# Editing a minibinder against a protein arginine phosphatase

The target is the low molecular weight protein arginine phosphatase from a Syntrophomonadaceae bacterium.

Target sequence: MKKLVLFICSGNTCRSPMAKGLFIKQLEERSPELKDKIEVITAGTYPNPGDTASPGAREVMEEIGIDISDHRARPVTEEMLEAADLILTMTGAHRDYLTRIYGQNDKIHSLHEFLGQDGDVLDPYGGDTDTYRACRDELRQLLEMLVDKLENELL

Starting binder sequence: HLTLPELQEAGYRLASESEREVSAADRAFRASPGAGTPEERRATRSAIQRGKAFVDFIREDAAAGEAYLIRFHMRMLQEPLRELR

Predicted starting complex, target first:
Amino acid sequence: MKKLVLFICSGNTCRSPMAKGLFIKQLEERSPELKDKIEVITAGTYPNPGDTASPGAREVMEEIGIDISDHRARPVTEEMLEAADLILTMTGAHRDYLTRIYGQNDKIHSLHEFLGQDGDVLDPYGGDTDTYRACRDELRQLLEMLVDKLENELL
Amino acid sequence: HLTLPELQEAGYRLASESEREVSAADRAFRASPGAGTPEERRATRSAIQRGKAFVDFIREDAAAGEAYLIRFHMRMLQEPLRELR
């Protein structure tokens, strides 16, 4: 039985598509058994539906061999929140936004909170390539921790 | 294409109209505690909650002059309204 992991940011064009790509790559490289137990989706709190991943996100992900060009932005839905086993928002503000609309849901955490860390994944939108690269590298570190945590809990 | 003031006015107008509709649905829901299946009542409660939240967001967005968010929350409000009708 696969567990469904949902990553959420605002536009679903930068942080959450990068998080998905990084998480899948780390699962493939470090924990193929866990990868077989997990499915990953993404959504945005206020996306423009159908948008591709931002050029900055695509560029910095390509630098490390990850192709996110097929990604299309979509809004979070109540059905996604119900179906997901784990919902990881890029910020506490995203978590709070979802709670105001859909009510309390014990499956919703910010990524930092779930990992016992302080902070948020800051929005790189409008920044230069170095801004996107810093965001990618922060996400990479957090997602390494996430793989470790889920291995301990599910395997 | 609406100017920002026109969009703000449209947002406030929709929020007021929708608030009345959601409030009426909420009153009817509370007045009939035994009506419908547990699943149907849960869906109605969710639609009322979402409707109220989006009305509040539209007003907040309009007050802040956030054109993109005004449009987004006005669109999102349509689903719970349809569910309540």
């Amino acid at each position: 039985m696969k567990k469904l992991v949902l990553f959420i940011c605002s536009g679903n064009t930068c942080r959450s598509p990068m998080a998905k790509g990084l998480f899948i790559k780390q699962l493939e490289e470090r924990s193929p058994e866990l990868k077989d137990k997990i499915e990953v989706i993404t959504a945005g709190t206020y996306p423009n539906p159908g948008d591709t991943a931002s050029p900055g996100a695509r560029e910095v992900m390509e630098e490390i061999g990850i192709d996110i060009s097929d990604h299309r932005a979509r809004p979070v839905t109540e059905e996604m929140l119900e179906a997901a086993d784990l919902i990881l928002t890029m910020t506490g503000a995203h978590r709070d936004y979802l709670t105001r609309i859909y009510g309390q849901n014990d499956k919703i955490h910010s990524l930092h909170e779930f990992l016992g860390q302080d902070g948020d994944v800051l929005d790189p939108y409008g920044g230069d390539t170095d801004t996107y690269r810093a965001c990618r590298d922060e996400l990479r570190q957090l997602l390494e921790m996430l793989v470790d945590k889920l291995e301990n809990e599910l395997l | 294409h609406l100017t920002l003031p026109e969009l703000q006015e449209a947002g406030y107008r929709l929020a007021s109209e929708s608030e009345r509709e959601v409030s009426a649905a909420d009153r009817a829901f509370r007045a009939s505690p035994g009506a419908g299946t547990p699943e149907e009542r849960r869906a109605t409660r969710s639609a009322i909650q979402r409707g109220k939240a989006f009305v509040d967001f539209i007003r907040e967005d309009a007050a802040a002059g956030e054109a993109y968010l005004i449009r987004f929350h006005m669109r999102m409000l349509q689903e719970p309204l349809r569910e309540l009708r």

All structures and outcomes here are computed, not measured, with each edit judged by comparing predicted interfaces.

## Step 1: Arg42Lys

Does Arg42Lys, in the binder's second helix, tend to improve or spoil predicted binding?

It seems to do neither. Arg42 has no steady contact with the target, and lysine only grazes the target's Glu82. The swap keeps the positive charge at a peripheral position, which may be why it matters so little. The starting design remains the baseline, the best design so far, on which the next edit is made.

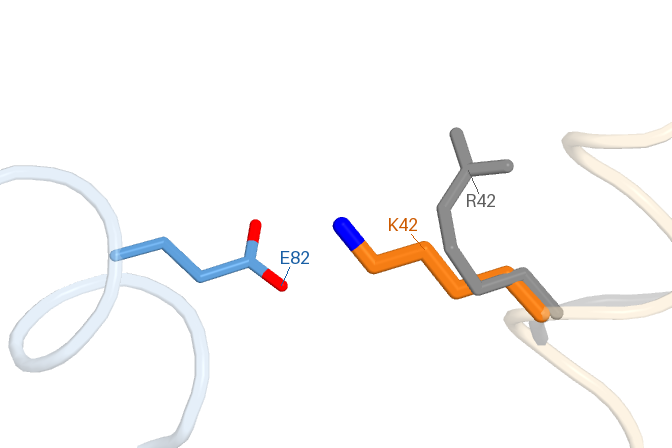
Arg42Lys near the target's Glu82, with the old side chain in gray, the new one in orange and target residues in blue. Here and below, any dashes link polar atoms that lie close in one sampled model; the text counts only contacts that most of the models share.

## Step 2: Phe57Leu/Glu60Ser/Tyr68Ser

Would Phe57Leu/Glu60Ser/Tyr68Ser, spanning the second and third helices, be a stronger or weaker candidate?

Far weaker, the prediction suggests, and it is dropped. In the baseline, Phe57 rests against the target's Tyr97, Arg100 and Ile101, while Glu60 forms a salt bridge with Arg100. Tyr68 hydrogen-bonds to the backbone of the target's loop at Tyr46, Pro47 and Asn48. The variant cannot be placed reliably on the target. Serine lacks both glutamate's charge and tyrosine's reach, but no single edit can be blamed.

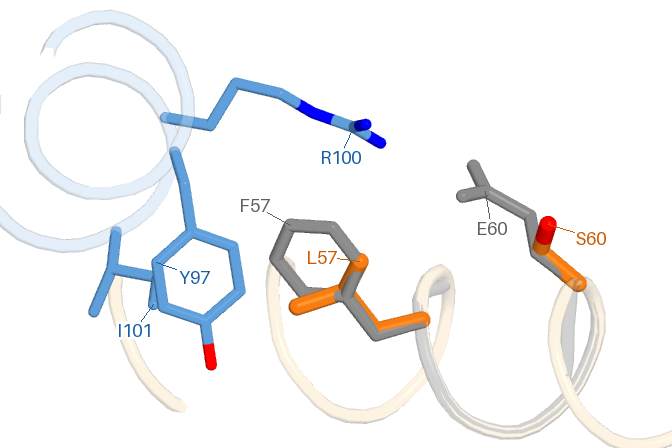
Phe57Leu and Glu60Ser overlaid on the baseline pose, with the target's Tyr97, Arg100 and Ile101.

## Step 3: Phe54Leu

Is predicted binding preserved with Phe54Leu, in the second helix?

No, it is greatly reduced, and Phe54 stays. Its ring lies against Ile101 in a target helix, whereas the leucine variant has no dependable bound position. Leucine is also hydrophobic, so the size and flat shape of the ring probably matter here.

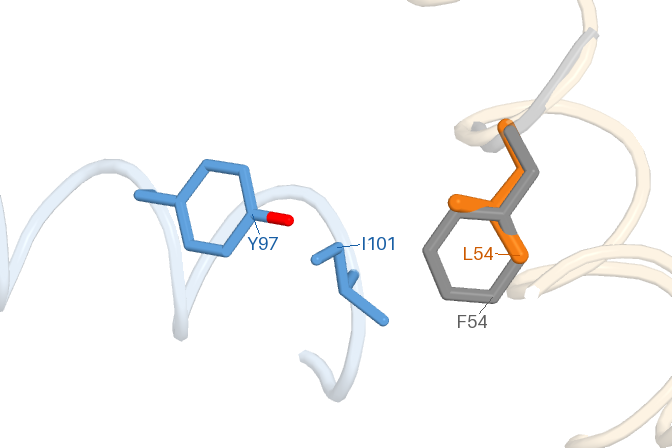
Phe54Leu overlaid on the baseline pose, with the target's Tyr97 and Ile101.

## Step 4: Tyr68Gln/Leu69Ala/Phe72His

Which way does predicted affinity move with Tyr68Gln/Leu69Ala/Phe72His, all in the third helix?

Sharply downward, so the baseline stands. All three binder residues face the same target loop: Tyr68 bonds to its backbone, Leu69 touches Tyr46, and Phe72 covers Thr45, Tyr46 and Pro47. With smaller or more polar replacements, no trustworthy complex emerges. Together they may leave too little surface to hold the loop.

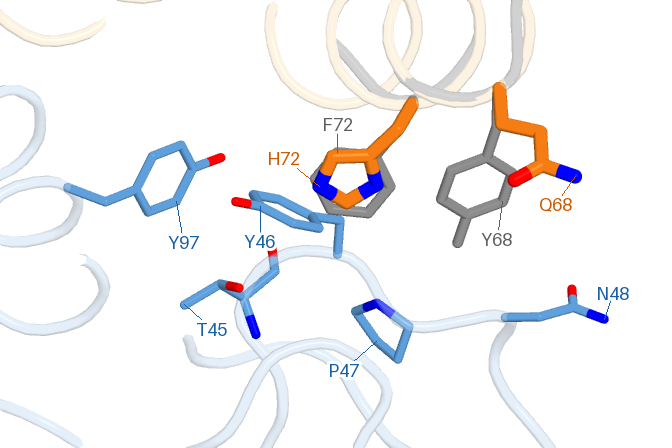
Tyr68Gln and Phe72His overlaid on the baseline pose, with the target's Thr45, Tyr46, Pro47, Asn48 and Tyr97.

## Step 5: Phe54Tyr

Is Phe54Tyr, in the second helix, a gain, a loss or neutral for predicted binding?

A large loss, and it is discarded. Tyrosine retains the ring that meets the target's Ile101, yet the variant's placement is uncertain. The added hydroxyl may be too bulky or too polar for this spot. Taken with the leucine result, this suggests a closely fitted position.

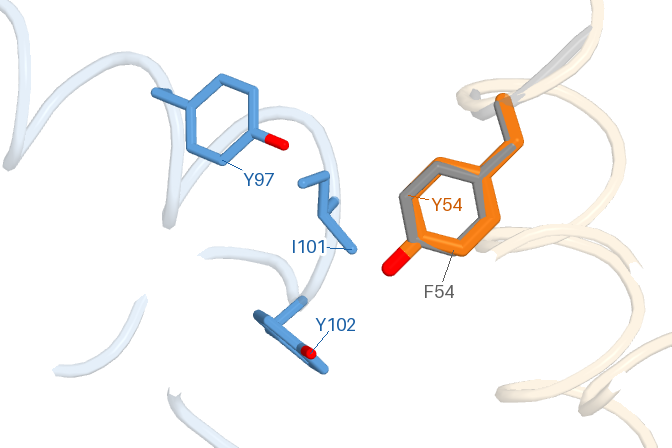
Phe54Tyr overlaid on the baseline pose, with the target's Tyr97, Ile101 and Tyr102.

## Step 6: Tyr68His

Does Tyr68His, in the third helix, tend to help or harm modelled binding?

It tends to harm it, and Tyr68 is retained. The hydrogen bonds to the target's backbone at Tyr46, Pro47 and Asn48 give way to a doubtful binding arrangement. Histidine is aromatic and can form hydrogen bonds too, but it is shorter and may not reach the loop as well.

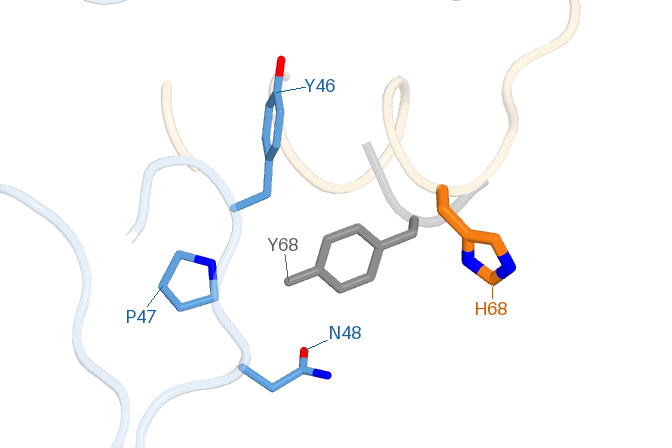
Tyr68His beside the target's Tyr46, Pro47 and Asn48.

## Step 7: Glu60Asp

Would Glu60Asp, in the second helix, make a stronger or weaker predicted binder?

A much weaker one, so Glu60 stays. Glutamate pairs with the target's Arg100, while the aspartate variant finds no convincing fit. The charge is unchanged, which points to length: one carbon fewer may put the salt bridge out of reach. Aspartate is also less favorable in helices.

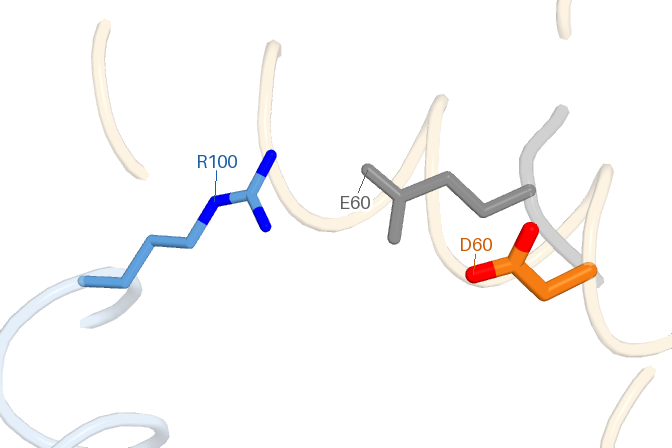
Glu60Asp beside the target's Arg100.

## Step 8: Arg50Gly

Is modelled binding maintained with Arg50Gly, in the second helix?

No, it falls steeply, and the edit is rejected. Arg50 does double duty, forming a salt bridge with the target's Glu78 and lying against Ile101 and Tyr102. Glycine can do neither and tends to loosen helices, which could explain why the variant cannot be positioned with confidence.

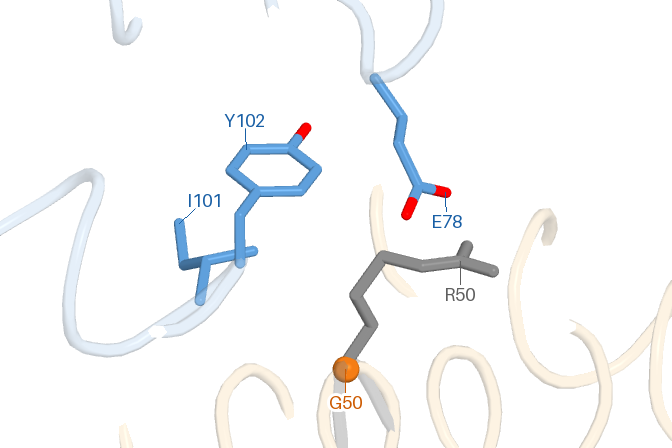
Arg50Gly overlaid on the baseline pose, with the target's Glu78, Ile101 and Tyr102.

## Step 9: Arg50Phe

Where does computed affinity go with Arg50Phe, at the same position?

Far downward, leaving the baseline unchanged. A ring could in principle replace arginine's packing against the target's Ile101 and Tyr102, but it offers Glu78 no positive charge. No reliable complex is predicted, so bulk alone seems insufficient.

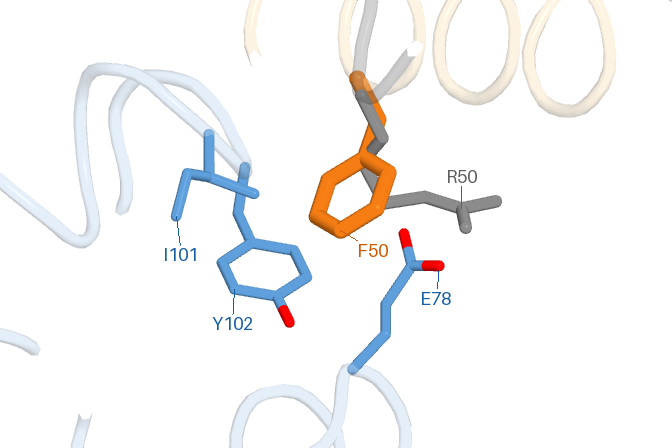
Arg50Phe overlaid on the baseline pose, with the target's Glu78, Ile101 and Tyr102.

## Step 10: Arg75Leu

Does Arg75Leu, in the third helix, count as a predicted gain, a loss or neutral for binding?

A large loss, and Arg75 is kept. This arginine makes no consistent contact with the target, yet the leucine variant lacks a well-defined bound position. The contacts do not explain the result.

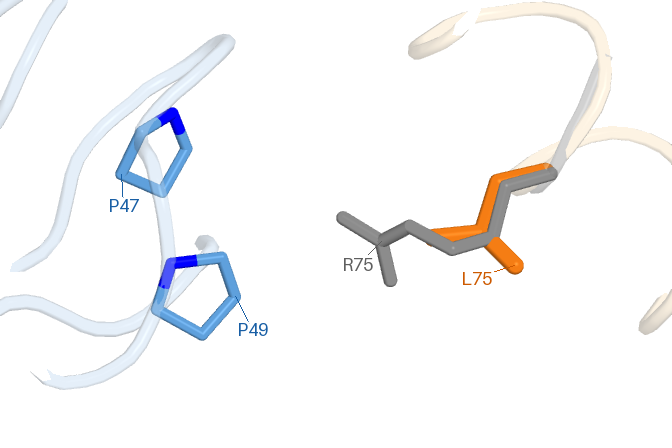
Arg75Leu overlaid on the baseline pose, with the target's Pro47 and Pro49.

## Step 11: Leu69Lys

Is Leu69Lys, in the third helix, expected to improve or spoil binding?

It is expected to improve it, and the variant becomes the baseline. Leucine sits against the target's Tyr46, and so does lysine. Lysine's hydrocarbon stem can lie along an aromatic ring while its charged tip stays in water, which may be why it fits. With the same partner before and after, the contacts leave the gain itself unexplained.

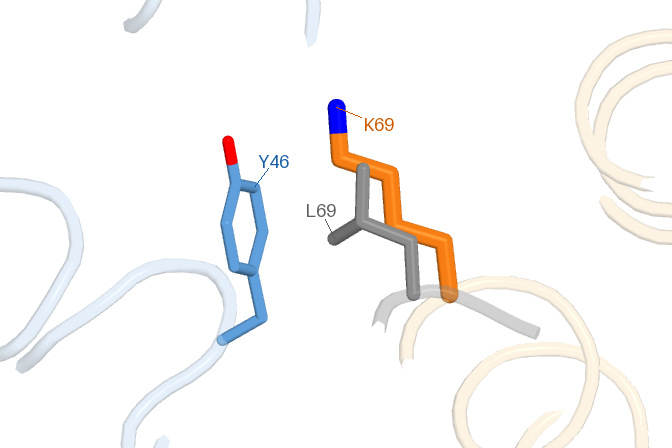
Leu69Lys beside the target's Tyr46.

## Step 12: Arg50Thr/Phe57Asn/Lys69Arg

Would Arg50Thr/Phe57Asn/Lys69Arg, across the second and third helices, be a stronger or weaker candidate?

Far weaker by prediction, so the Lys69 baseline stands. Threonine cannot reproduce Arg50's salt bridge to the target's Glu78. Asparagine puts a small polar group where Phe57 meets Tyr97, Arg100 and Ile101, while Lys69Arg keeps the charge beside Tyr46. No credible docking results. Losing Arg50 is a plausible cause given earlier steps, but the effects cannot be separated.

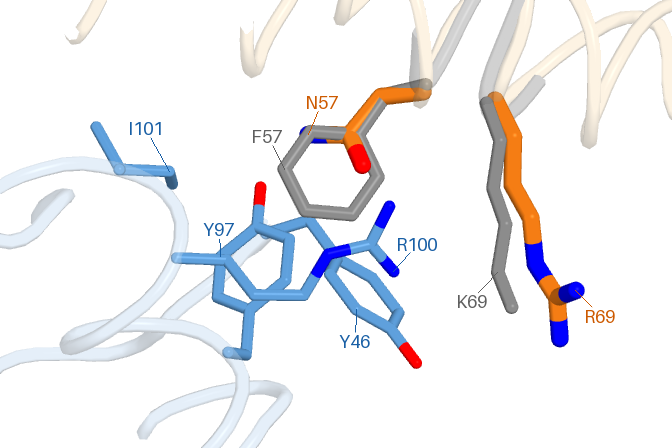
Lys69Arg and Phe57Asn overlaid on the baseline pose, with the target's Tyr46, Tyr97, Arg100 and Ile101.

## Step 13: Gln49Met/Phe57Thr/Tyr68Phe

Is predicted binding preserved with Gln49Met/Phe57Thr/Tyr68Phe, again in the second and third helices?

No, it is much reduced, and none of these edits is kept. In the baseline, Gln49 only brushes the target from Thr99 to Gly103, and Phe57 covers Tyr97, Arg100 and Ile101. Tyr68 leans on Tyr46 and hydrogen-bonds to Asn48 and the backbone of Tyr46 and Pro47. The variant's position on the target is unresolved. Removing the hydroxyl at 68 and shrinking the side chain at 57 could both contribute.

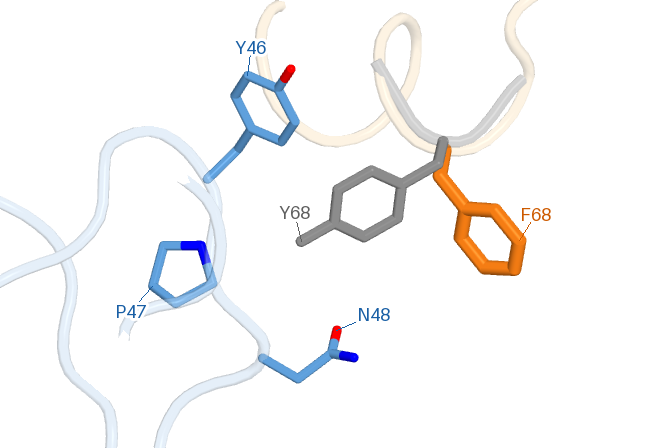
Tyr68Phe overlaid on the baseline pose, with the target's Tyr46, Pro47 and Asn48.

## Step 14: Phe57Leu

Which direction does predicted affinity take with Phe57Leu alone, in the second helix?

Upward, and Leu57 joins Lys69 in the new baseline. Leucine keeps phenylalanine's contacts with the target's Arg100 and Ile101 but no longer reaches Tyr97. The binder's His73 also stops packing against Tyr97. A compact aliphatic group may settle more easily against Ile101 and the stem of Arg100. In hindsight, the serines look the likelier culprits in step 2, although that variant also lacked Lys69.

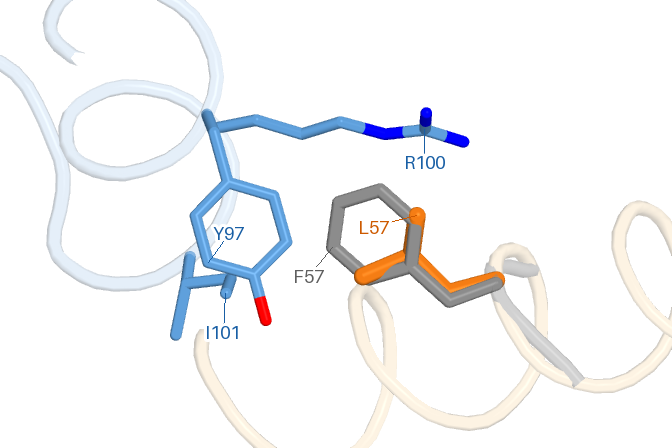
Phe57Leu beside the target's Tyr97, Arg100 and Ile101.

## Step 15: Arg42Lys/Leu57Ile/Lys69Leu

Is Arg42Lys/Leu57Ile/Lys69Leu, in the second and third helices, a gain, a loss or neutral for modelled binding?

A gain, and all three edits enter the baseline. Position 42 has no lasting target contact before or after. Isoleucine meets the target's Arg100 and Ile101 as leucine did, and the restored Leu69 takes over from lysine against Tyr46. Isoleucine's branching might fit more snugly, but the partners are unchanged and no edit can claim the credit. Evidently Lys69, helpful earlier, is not essential in this combination.

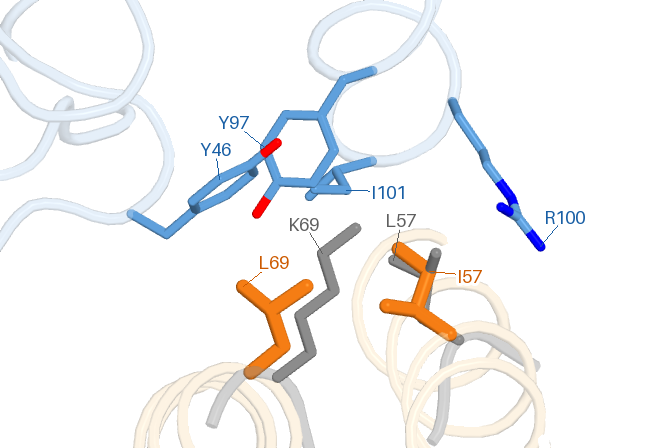
Leu57Ile and Lys69Leu with the target's Tyr46, Tyr97, Arg100 and Ile101.

## Step 16: Gln49Arg/Glu60Gln/Phe72Thr

Does Gln49Arg/Glu60Gln/Phe72Thr, across the same two helices, tend to improve or spoil predicted binding?

It tends to spoil it badly, and the baseline holds. Gln49 now hydrogen-bonds to the backbone of the target's Arg100, whereas arginine merely skims Ile101, Tyr102 and Gly103. Neutral Gln60 turns the salt bridge with Arg100 into a hydrogen bond. Thr72 keeps Phe72's contact with Tyr46 but gives up Thr45 and Pro47.

Elsewhere, the binder's Tyr68 loses its bond to the backbone of Pro47. Lys42 gains a salt bridge with the target's Glu82, but that apparently cannot offset losses on both the helix and the loop.

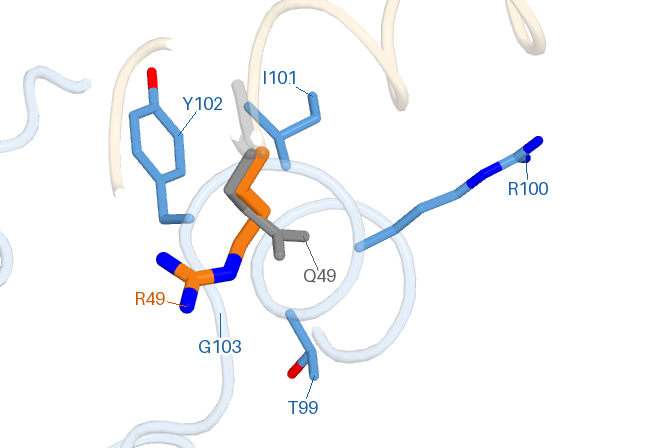
Gln49Arg beside the target's Thr99, Arg100, Ile101, Tyr102 and Gly103.

## Step 17: Arg50Glu

Would Arg50Glu, in the second helix, be expected to bind more strongly or more weakly?

Far more weakly, it seems, so Arg50 stays. Arginine pairs with the target's Glu78 and rests on Ile101 and Tyr102, while the glutamate variant has no secure placement. Reversing the charge probably turns attraction to Glu78 into repulsion.

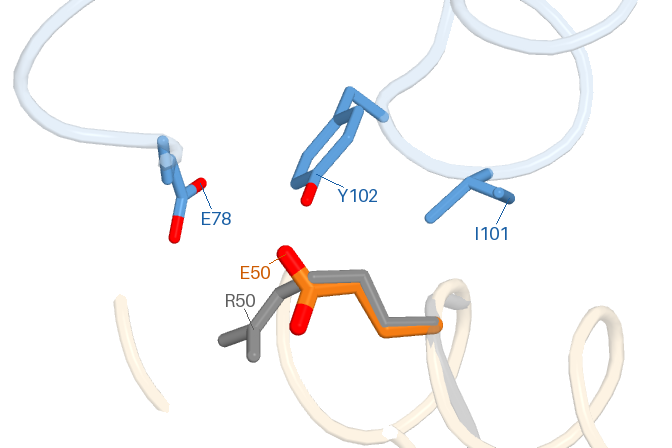
Arg50Glu overlaid on the baseline pose, with the target's Glu78, Ile101 and Tyr102.

## Step 18: Phe54Met

Is computed binding retained with Phe54Met, in the second helix?

No, it drops heavily, and the edit is set aside. Methionine is hydrophobic and flexible, but once it replaces the ring against the target's Ile101, the complex becomes uncertain. As with leucine and tyrosine, the likely reason is a need for phenylalanine's particular shape, perhaps also to support the binder's own fold.

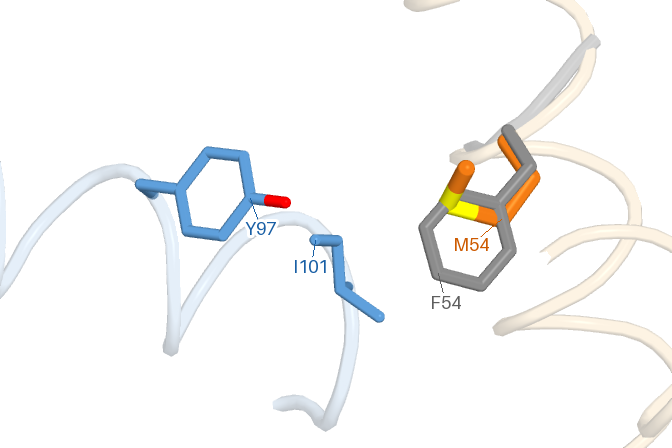
Phe54Met overlaid on the baseline pose, with the target's Tyr97 and Ile101.

## Step 19: Ile57Tyr

Which way does predicted affinity shift with Ile57Tyr, in the second helix?

Steeply downward, and Ile57 remains. Isoleucine nestles against the target's Arg100 and Ile101, but the tyrosine variant yields no dependable complex. Phenylalanine was accommodated here in earlier designs, so the hydroxyl's extra length and polarity may be the trouble more than the ring itself.

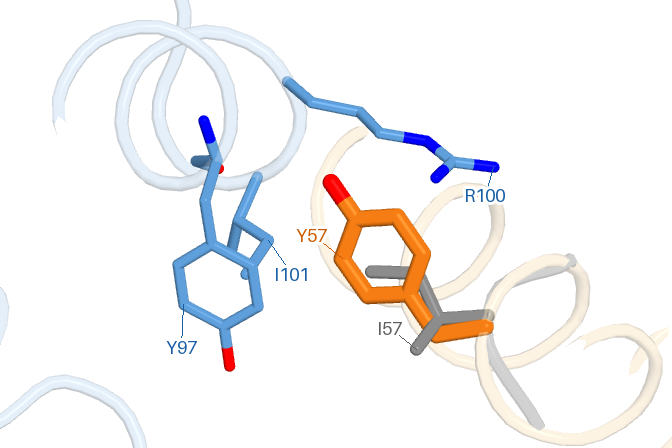
Ile57Tyr overlaid on the baseline pose, with the target's Tyr97, Arg100 and Ile101.

## The final design

The best design overall comes from step 15. It differs from the start only by Arg42Lys/Phe57Ile, since position 69 returns to leucine. It is predicted to bind far better than the starting design, and its interface is modelled with confidence.

Final binder sequence: HLTLPELQEAGYRLASESEREVSAADRAFRASPGAGTPEERKATRSAIQRGKAFVDIIREDAAAGEAYLIRFHMRMLQEPLRELR

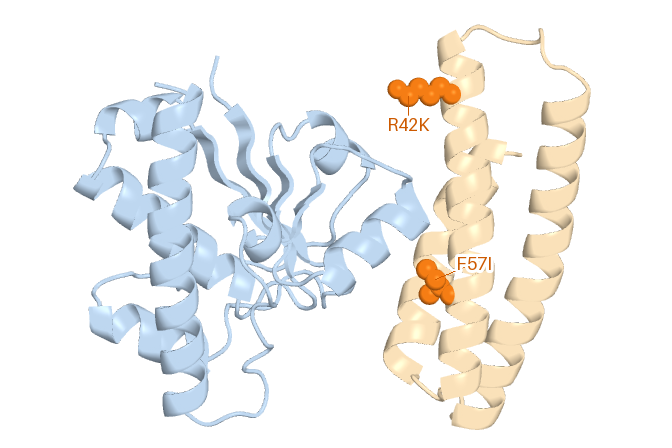
The final complex, with the target in pale blue, the binder in pale orange and the side chains that differ from the start as orange spheres.

## What this target wants from a binder

Along the binder's second helix, the predictions favor a hydrophobic center flanked by salt bridges. Ala53, Phe54 and Ile57 gather around the target's Ile101. Position 54 does best with phenylalanine, while 57 suits a medium aliphatic side chain such as isoleucine or leucine. On one side, Arg50 supplies a long, positive side chain for the target's Glu78, and on the other, Glu60 supplies charge and reach for Arg100. The binder's Ser46 and Gln49 add hydrogen bonds to Glu78 and the Arg100 backbone, though neither is tested alone.

Along the third helix, the predictions favor aromatic side chains against the target's loop: Tyr68 to bond with the backbone of Tyr46 and Pro47, and Phe72 to cover Thr45 through Pro47. The evidence for Phe72 comes only from contacts and combined edits. Position 69 accepts leucine or lysine against Tyr46, and the unedited His73 hydrogen-bonds to the target's Tyr97.

The predictions argue against removing or reversing the charge at 50, shortening the side chain at 60 or 68, and placing tyrosine at 54 or 57. They also disfavor leucine or methionine at 54, and leucine at 75 despite that position's lack of steady target contact.